Fitting a nanobody to a mixed surface on CheW

A protein surface that mixes branched hydrocarbon side chains with amides, charges and exposed backbone poses a double problem. A partner must fit the nonpolar groups closely enough to displace water, while compensating the polar groups that it covers along the way. The site studied here, on the bacterial chemotaxis protein CheW, was of this kind, formed mainly from strands with a contribution from a helix and nearby loops. All structures and outcomes below were predicted by computation, and none was verified by experiment.

The target sequence was: MCGRSGLKMANRQIIVFFLENKRYGVEIENVNDIYEKMESVRVPNTDEFIDGIINLRGDVVTLINLKKRLKVDRVKEEENIIICEMNKDKFGLTVDGIDGIIRLEKNENETPTDSGFIKGFIEKDGKQIIIIDLKKILTKN

The starting nanobody was: QVQLVESGGGLVQVGGSLRLSCVVSGSTSPGVLMGWYRQAPGKRREMVADILNIGGTDYAGSVKGRFTISRDNAKKTSYLQMNNVKPEDTGVYYCRLGNGGDYWGQGTQVTVSS

The predicted pose of the binder on its target:
Amino acid sequence: MCGRSGLKMANRQIIVFFLENKRYGVEIENVNDIYEKMESVRVPNTDEFIDGIINLRGDVVTLINLKKRLKVDRVKEEENIIICEMNKDKFGLTVDGIDGIIRLEKNENETPTDSGFIKGFIEKDGKQIIIIDLKKILTKN
Amino acid sequence: QVQLVESGGGLVQVGGSLRLSCVVSGSTSPGVLMGWYRQAPGKRREMVADILNIGGTDYAGSVKGRFTISRDNAKKTSYLQMNNVKPEDTGVYYCRLGNGGDYWGQGTQVTVSS
């Protein structure tokens, strides 16, 4: 029954994706799966950033259009869905595409911020990556 | 409930090749991330390669260009193709699932001999 200990310091893995021309990221520990975009069923009287719902193997999953949620201009087509889970809440993020996965070593530079839906910025391998606060995506406003 | 079983390890000569496999059972999906780690005696377990379910990869610098990770999502299997192996590649190789929980296999021994 040995739980996670603090001895595994700060090895974070980040799924990197695009919204338009910028790279964003979410921690892999909150990600269940990634799909190509699929048709969703619109739900009346939901916020404008809700694309609808999908059925994933019997689970109803709400799709959040991340560009709409962040108020980013929408020129490019969204091509992927990132399925996330936080505190038993499963939801999907509709994004433009997946860049890949990166691993952050202990003491990798991160610039924390408390600005809207962003919890920090990371520079790695010549890439600037905007780290999304998933809790705020679900709950803010 | 989720079990990961590695296979394909063994003895291989320097410069040779070996292909490792990891089969996931007990779950309907292995999820977003499958990976391979390795551990030599007396050393820390280190990342070798990771692959997303949609194909994005990452490699340790020491194996880049020599090793290739791939996965067959329908078979719930990941593969590590090891080419041009070196003595420092010797160790126990572990399969990993890195989403929703941190799951590891029992490991398969790879020994590189001259």

Residues are numbered sequentially along each chain, without an antibody numbering scheme. At the outset, the binder's Val32 and Leu33 in CDR1 and Leu52 and Ile54 in CDR2 lay against a patch rich in isoleucine, and its framework Met47 rested on target Arg103. Binder Asp50 and Arg96 hydrogen-bonded to target Gln13, while binder Asn53 and Asn99 bonded to the stretch from target Asn32 to Ile34. Each mutant carried one replacement in the binder and was compared with the current lead, initially this starting design.

The D58T mutant, altered in CDR2, was far inferior by the score. Asp58 had only grazed target Ile101, Ile102 and Arg103, yet with threonine the complex could not be placed with confidence. The carboxylate may have supplied an attraction to the positive arginine that its sparse contacts understated.

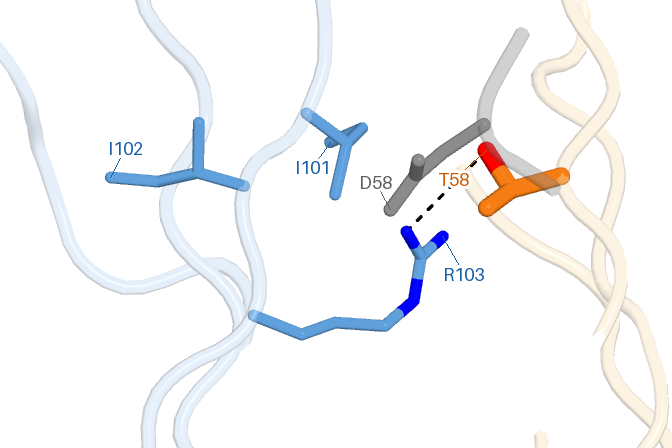
D58T near target Ile101, Ile102 and Arg103, with the old side chain in gray, the new one in orange and target residues in blue. In every panel, a dashed line is a polar contact in that particular model; the text counts only contacts that most of the models share.

With N53R, also in CDR2, computed binding went down sharply. Asn53 had hydrogen-bonded to target Asp33 and the backbone of target Ile34, whereas the mutant yielded no reliable pose. Although arginine can pair with aspartate, it probably could not reproduce the geometry of the short amide.

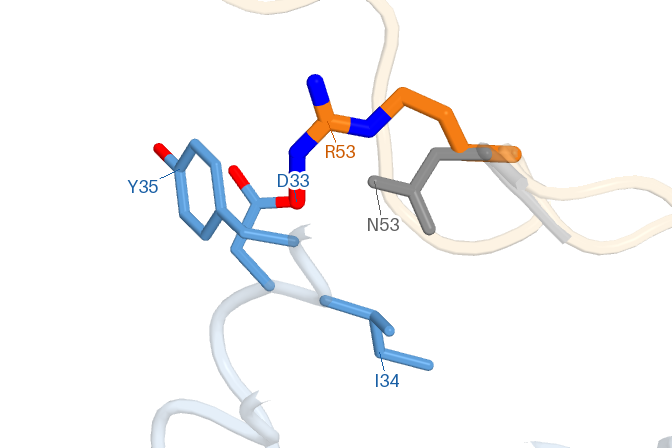
N53R with target Asp33, Ile34 and Tyr35.

L33Y in CDR1 was expected to reduce affinity. Tyrosine kept the leucine's packing on target Ile28 and Ile101, and it both touched and hydrogen-bonded to target Gln13. Other contacts appeared too, but binder Asp50 lost its own bond to that glutamine, suggesting that the new partner had displaced an established one.

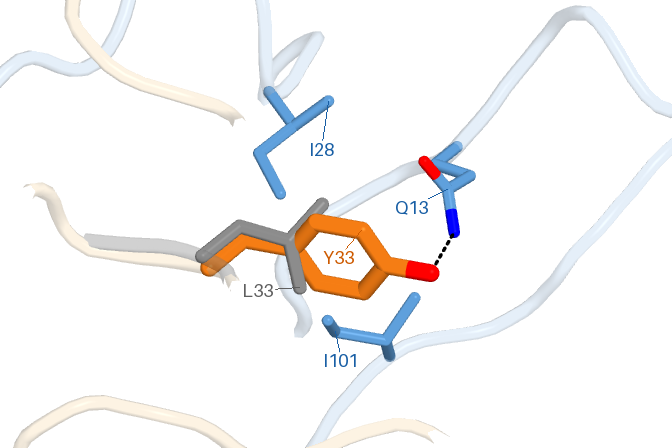
L33Y with target Gln13, Ile28 and Ile101.

The modelled interface deteriorated when G31P was introduced into CDR1. Gly31 had made only glancing contact with target Asn32 and Asp33, and the proline mutant had no trustworthy pose. The loop may have needed a backbone conformation that glycine adopts easily and larger residues resist.

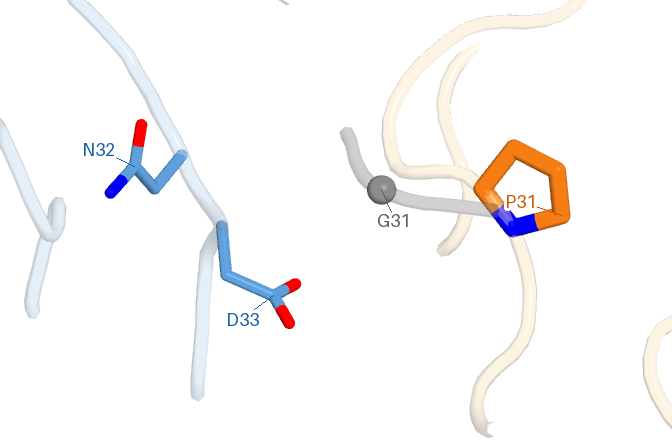
G31P beside target Asn32 and Asp33.

Replacement L52F in CDR2 lowered computed binding. Leucine had packed on target Ile15, Gly100 and Ile101; phenylalanine kept only Ile101 of these and reached target Ile34 instead. New hydrogen bonds elsewhere did not make up the difference, and the flat ring apparently suited this recess less well than a branched chain.

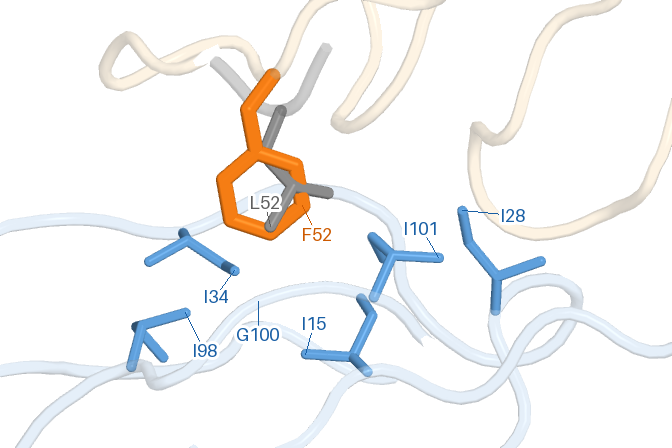
L52F among target Ile15, Ile28, Ile34, Ile98, Gly100 and Ile101.

For D58A, the prediction was a large reduction in affinity. The light contact of Asp58 with target Ile101 through Arg103 again gave way to an uncertain pose. Since alanine is small and unbranched, threonine's shape was unlikely to explain the earlier result, and loss of the carboxylate was the common factor.

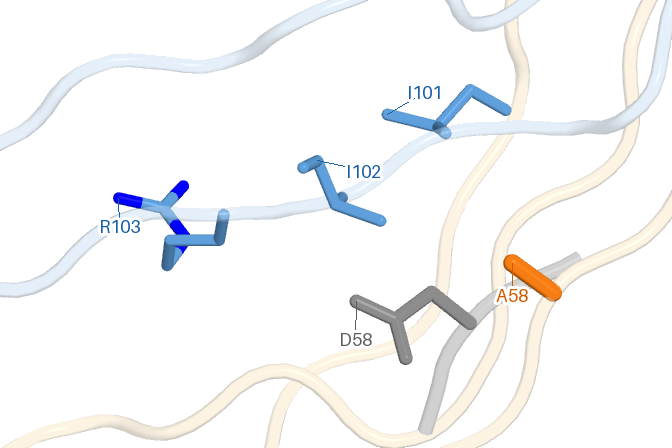
D58A near target Ile101, Ile102 and Arg103.

The L52S mutant proved markedly inferior by the score. Where leucine had covered target Ile15, Gly100 and Ile101, serine supported no dependable arrangement of the complex. A small hydroxyl-bearing side chain would presumably leave this nonpolar surface poorly filled.

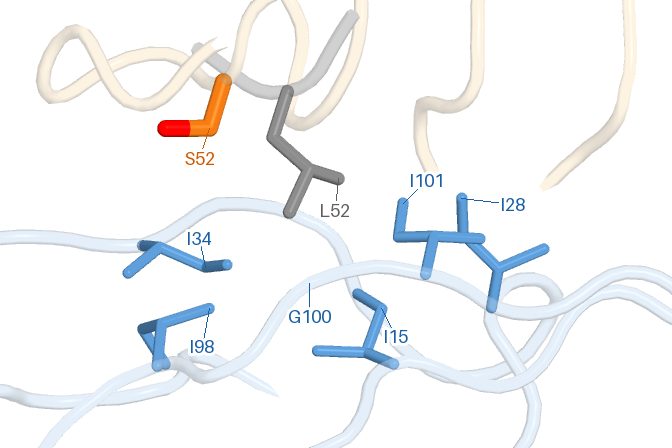
L52S among target Ile15, Ile28, Ile34, Ile98, Gly100 and Ile101.

With V32L in CDR1, the modelled interface improved. Like valine, leucine packed on target Ile28, Val31, Asp33 and Ile34, although the packing and backbone hydrogen bond with target Asn32 were no longer seen. Binder Asp58 also gained a bond to the backbone of target Arg103. The longer side chain may have filled the hydrophobic patch more snugly. This mutant became the current lead.

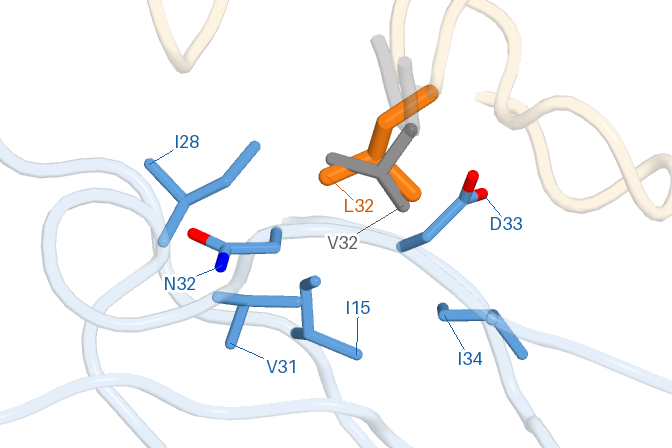
V32L with target Ile15, Ile28, Val31, Asn32, Asp33 and Ile34.

Adding G56L in CDR2 brought computed binding down. Glycine had scarcely met target Gly100 and Ile101, while leucine packed on target Ile98. Binder Asp50 and Asp58 formed salt bridges with target Arg103, but Asp58 lost its bond to that residue's backbone and its packing on target Ile101. The added bulk seemed to have disturbed the seating of the loop.

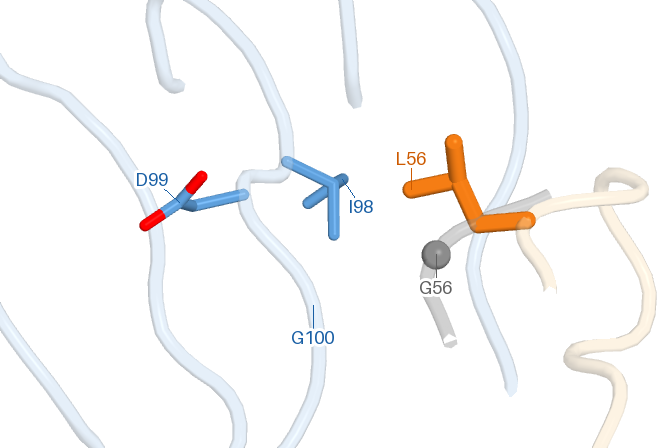
G56L beside target Ile98, Asp99 and Gly100.

D58L was expected to reduce affinity severely. In the current lead, Asp58 packed on target Ile101 and bonded to the backbone of target Arg103. Leucine packed on Ile101 and neighbouring Ile102 but made no such bond, and binder Leu33 lost contact with Ile101. As with threonine and alanine, a neutral side chain appeared unable to stand in for the carboxylate.

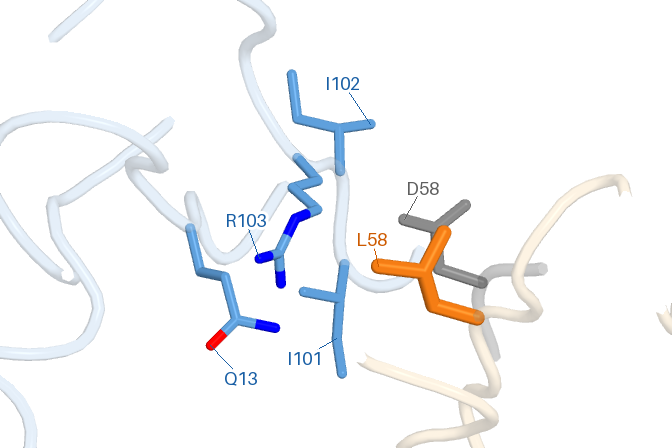
D58L with target Gln13, Ile101, Ile102 and Arg103.

The modelled interface deteriorated greatly with N53I. Isoleucine merely brushed target Asp33 and Ile34, to which asparagine had hydrogen-bonded, and the bond from binder Asp58 to target Arg103 also disappeared. Taken with the arginine result, this suggested a need for a compact polar side chain.

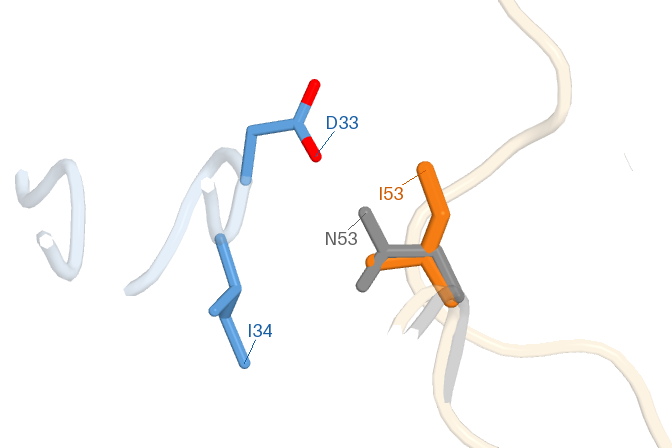
N53I beside target Asp33 and Ile34.

The isomeric replacement L32I was inferior by the score. Isoleucine still packed on target Val31, Asp33 and Ile34 but lost target Ile28, on the helix. Both valine and isoleucine branch next to the backbone, so leucine's advantage over them plausibly came from carrying its branch farther out.

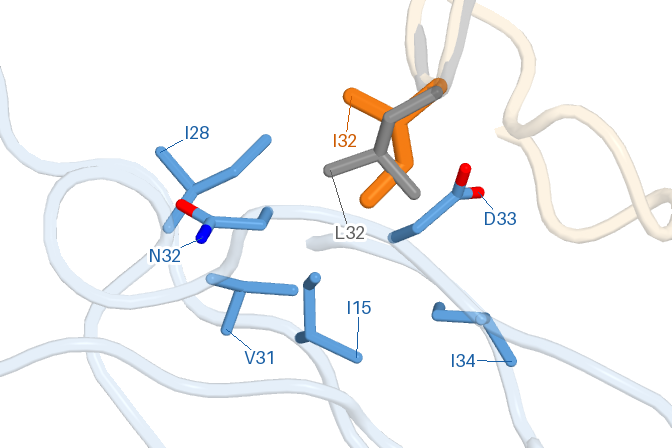
L32I with target Ile15, Ile28, Val31, Asn32, Asp33 and Ile34.

Computed binding went up with G98K in CDR3. Glycine had made no consistent contact, whereas lysine packed on target Ile28, presumably through its methylene groups. The pose shifted, and binder Asn99 lost a hydrogen bond to the backbone of target Val31, so the gain may not have come from the new packing alone. No salt bridge to nearby target Glu29 was seen. The current lead now carried V32L+G98K.

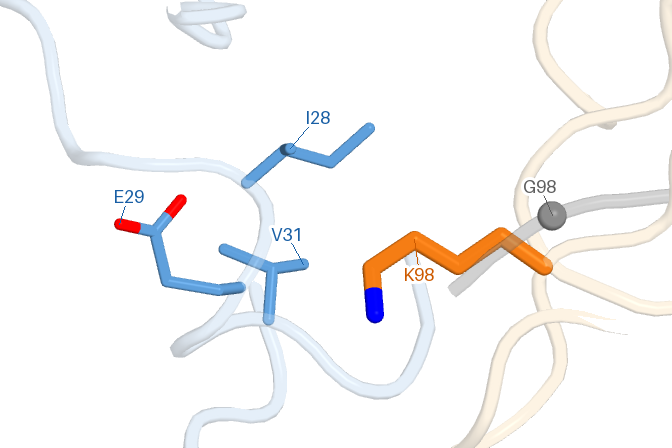
G98K near target Ile28, Glu29 and Val31.

S29K in CDR1 left predicted affinity essentially unchanged. Serine had lightly touched target Asp33 and Arg57; lysine formed a salt bridge with Asp33, and binder Tyr37 picked up contact with target Met9. An ion pair at an interface edge often barely repays the cost of shedding water, which may have applied here. The replacement was not kept.

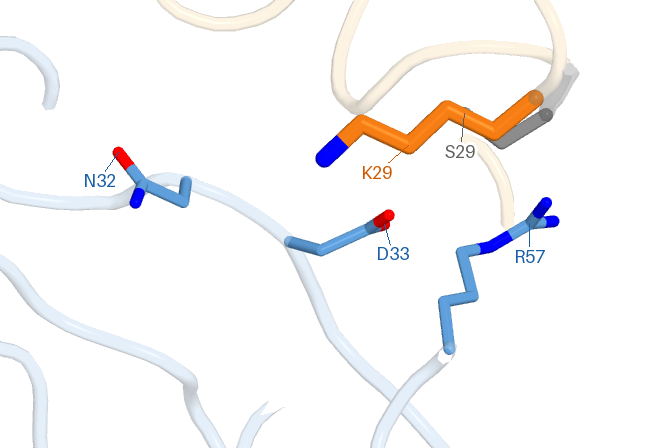
S29K near target Asn32, Asp33 and Arg57.

By the score, the CDR2 mutant I54Y was inferior. Isoleucine had packed on target Ile34 and Ile98. Tyrosine kept Ile34, extended to target Tyr35, Glu36 and Asn80, and hydrogen-bonded to Glu36, but it left Ile98. The wider, more polar contact was apparently worth less than bridging the two isoleucines.

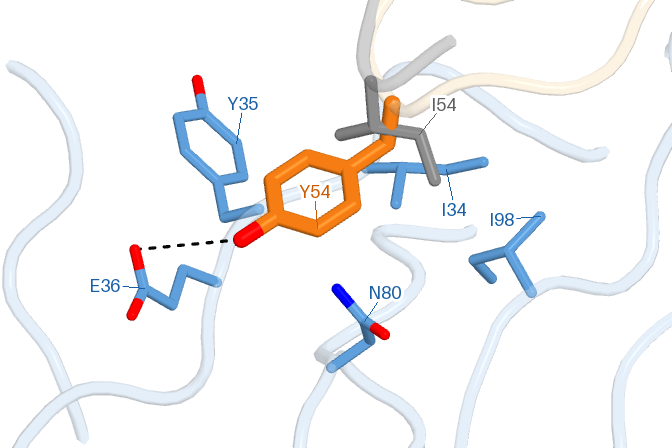
I54Y with target Ile34, Tyr35, Glu36, Asn80 and Ile98.

Shortening a side chain through L52V was expected to reduce affinity. Valine retained target Ile101 but no longer reached target Ile15 or Gly100. Together with phenylalanine and serine, it indicated that this position depended on size and shape as well as hydrophobicity.

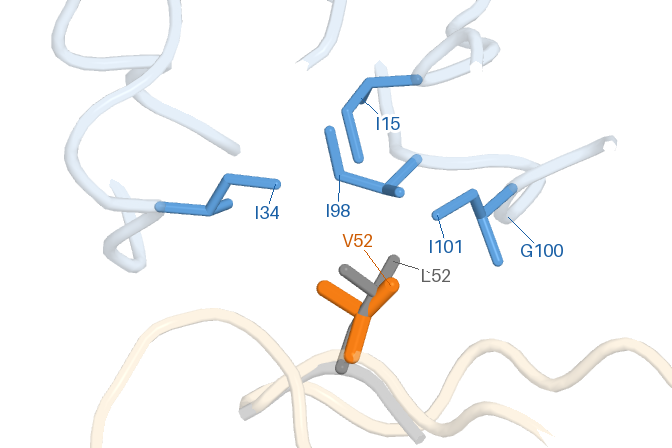
L52V among target Ile15, Ile34, Ile98, Gly100 and Ile101.

G31Y caused the modelled interface to deteriorate. Glycine had just touched target Asp33, and tyrosine found no stable partner, although binder Pro30 now packed on that aspartate. These contacts did not explain the decline, but, as with proline, a change in the loop's preferred conformation was possible.

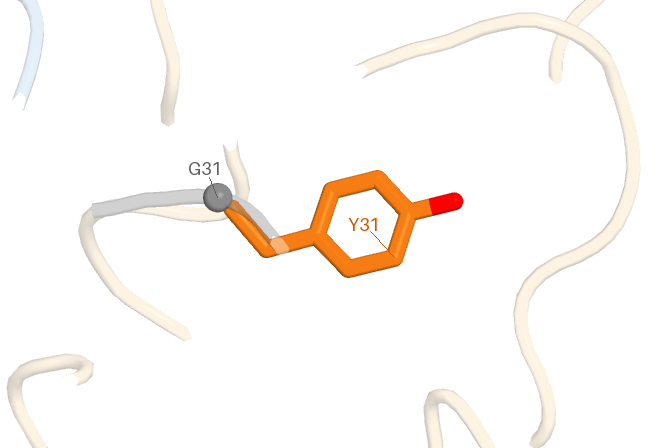
G31Y, with no target residue close enough to be drawn.

With L52K, computed binding fell steeply. Of leucine's partners, target Ile15, Gly100 and Ile101, lysine held only Ile101. The pose shifted, separating binder Leu33 from target Ile28 and Ile101, and binder Ile54 from target Ile98. A charge within the nonpolar patch probably disrupted the packing around it.

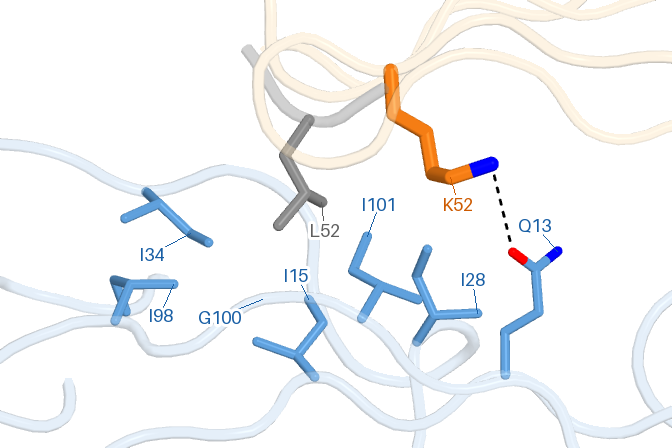
L52K among target Gln13, Ile15, Ile28, Ile34, Ile98, Gly100 and Ile101.

The best design overall was V32L+G98K, which was far superior to the start by the score and had a confidently predicted interface. In its final model, binder Leu32 also packed on target Asn32, and the backbone of binder Thr28 hydrogen-bonded to target Arg57.

Its sequence was: QVQLVESGGGLVQVGGSLRLSCVVSGSTSPGLLMGWYRQAPGKRREMVADILNIGGTDYAGSVKGRFTISRDNAKKTSYLQMNNVKPEDTGVYYCRLKNGGDYWGQGTQVTVSS

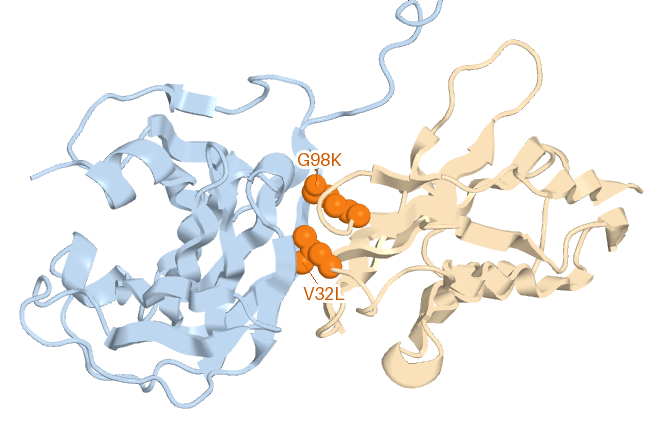
The final complex, with the target in pale blue, the binder in pale orange and the side chains that differ from the start as orange spheres.

For this site, the predictions favored closely fitted aliphatic side chains over the target's isoleucines. In the binder, that meant leucine at 32 against target Ile28, Val31 and Ile34, leucine at 33 against target Ile28 and Ile101, leucine at 52 against target Ile15, Gly100 and Ile101, and isoleucine at 54 between target Ile34 and Ile98. Lysine at binder position 98 extended the coverage of target Ile28.

Among the binder's polar residues, the predictions favored Asn53 for its hydrogen bonds to target Asp33 and Ile34. They also favored Asp58 near target Arg103, even though it was not among the steady contacts of the final model. Binder Asp50 and Arg96 bonded to target Gln13, and Met47 lay on target Arg103, but none of these three was varied.

The changes to avoid, on this computed evidence, were aromatic rings at binder positions 33, 52 and 54, a smaller or charged residue at 52, branching next to the backbone at 32, loss of the amide at 53 or the carboxylate at 58, and added bulk at Gly31 or Gly56. A new hydrogen bond or salt bridge was not enough by itself to raise predicted affinity, especially when existing contacts were given up to make it.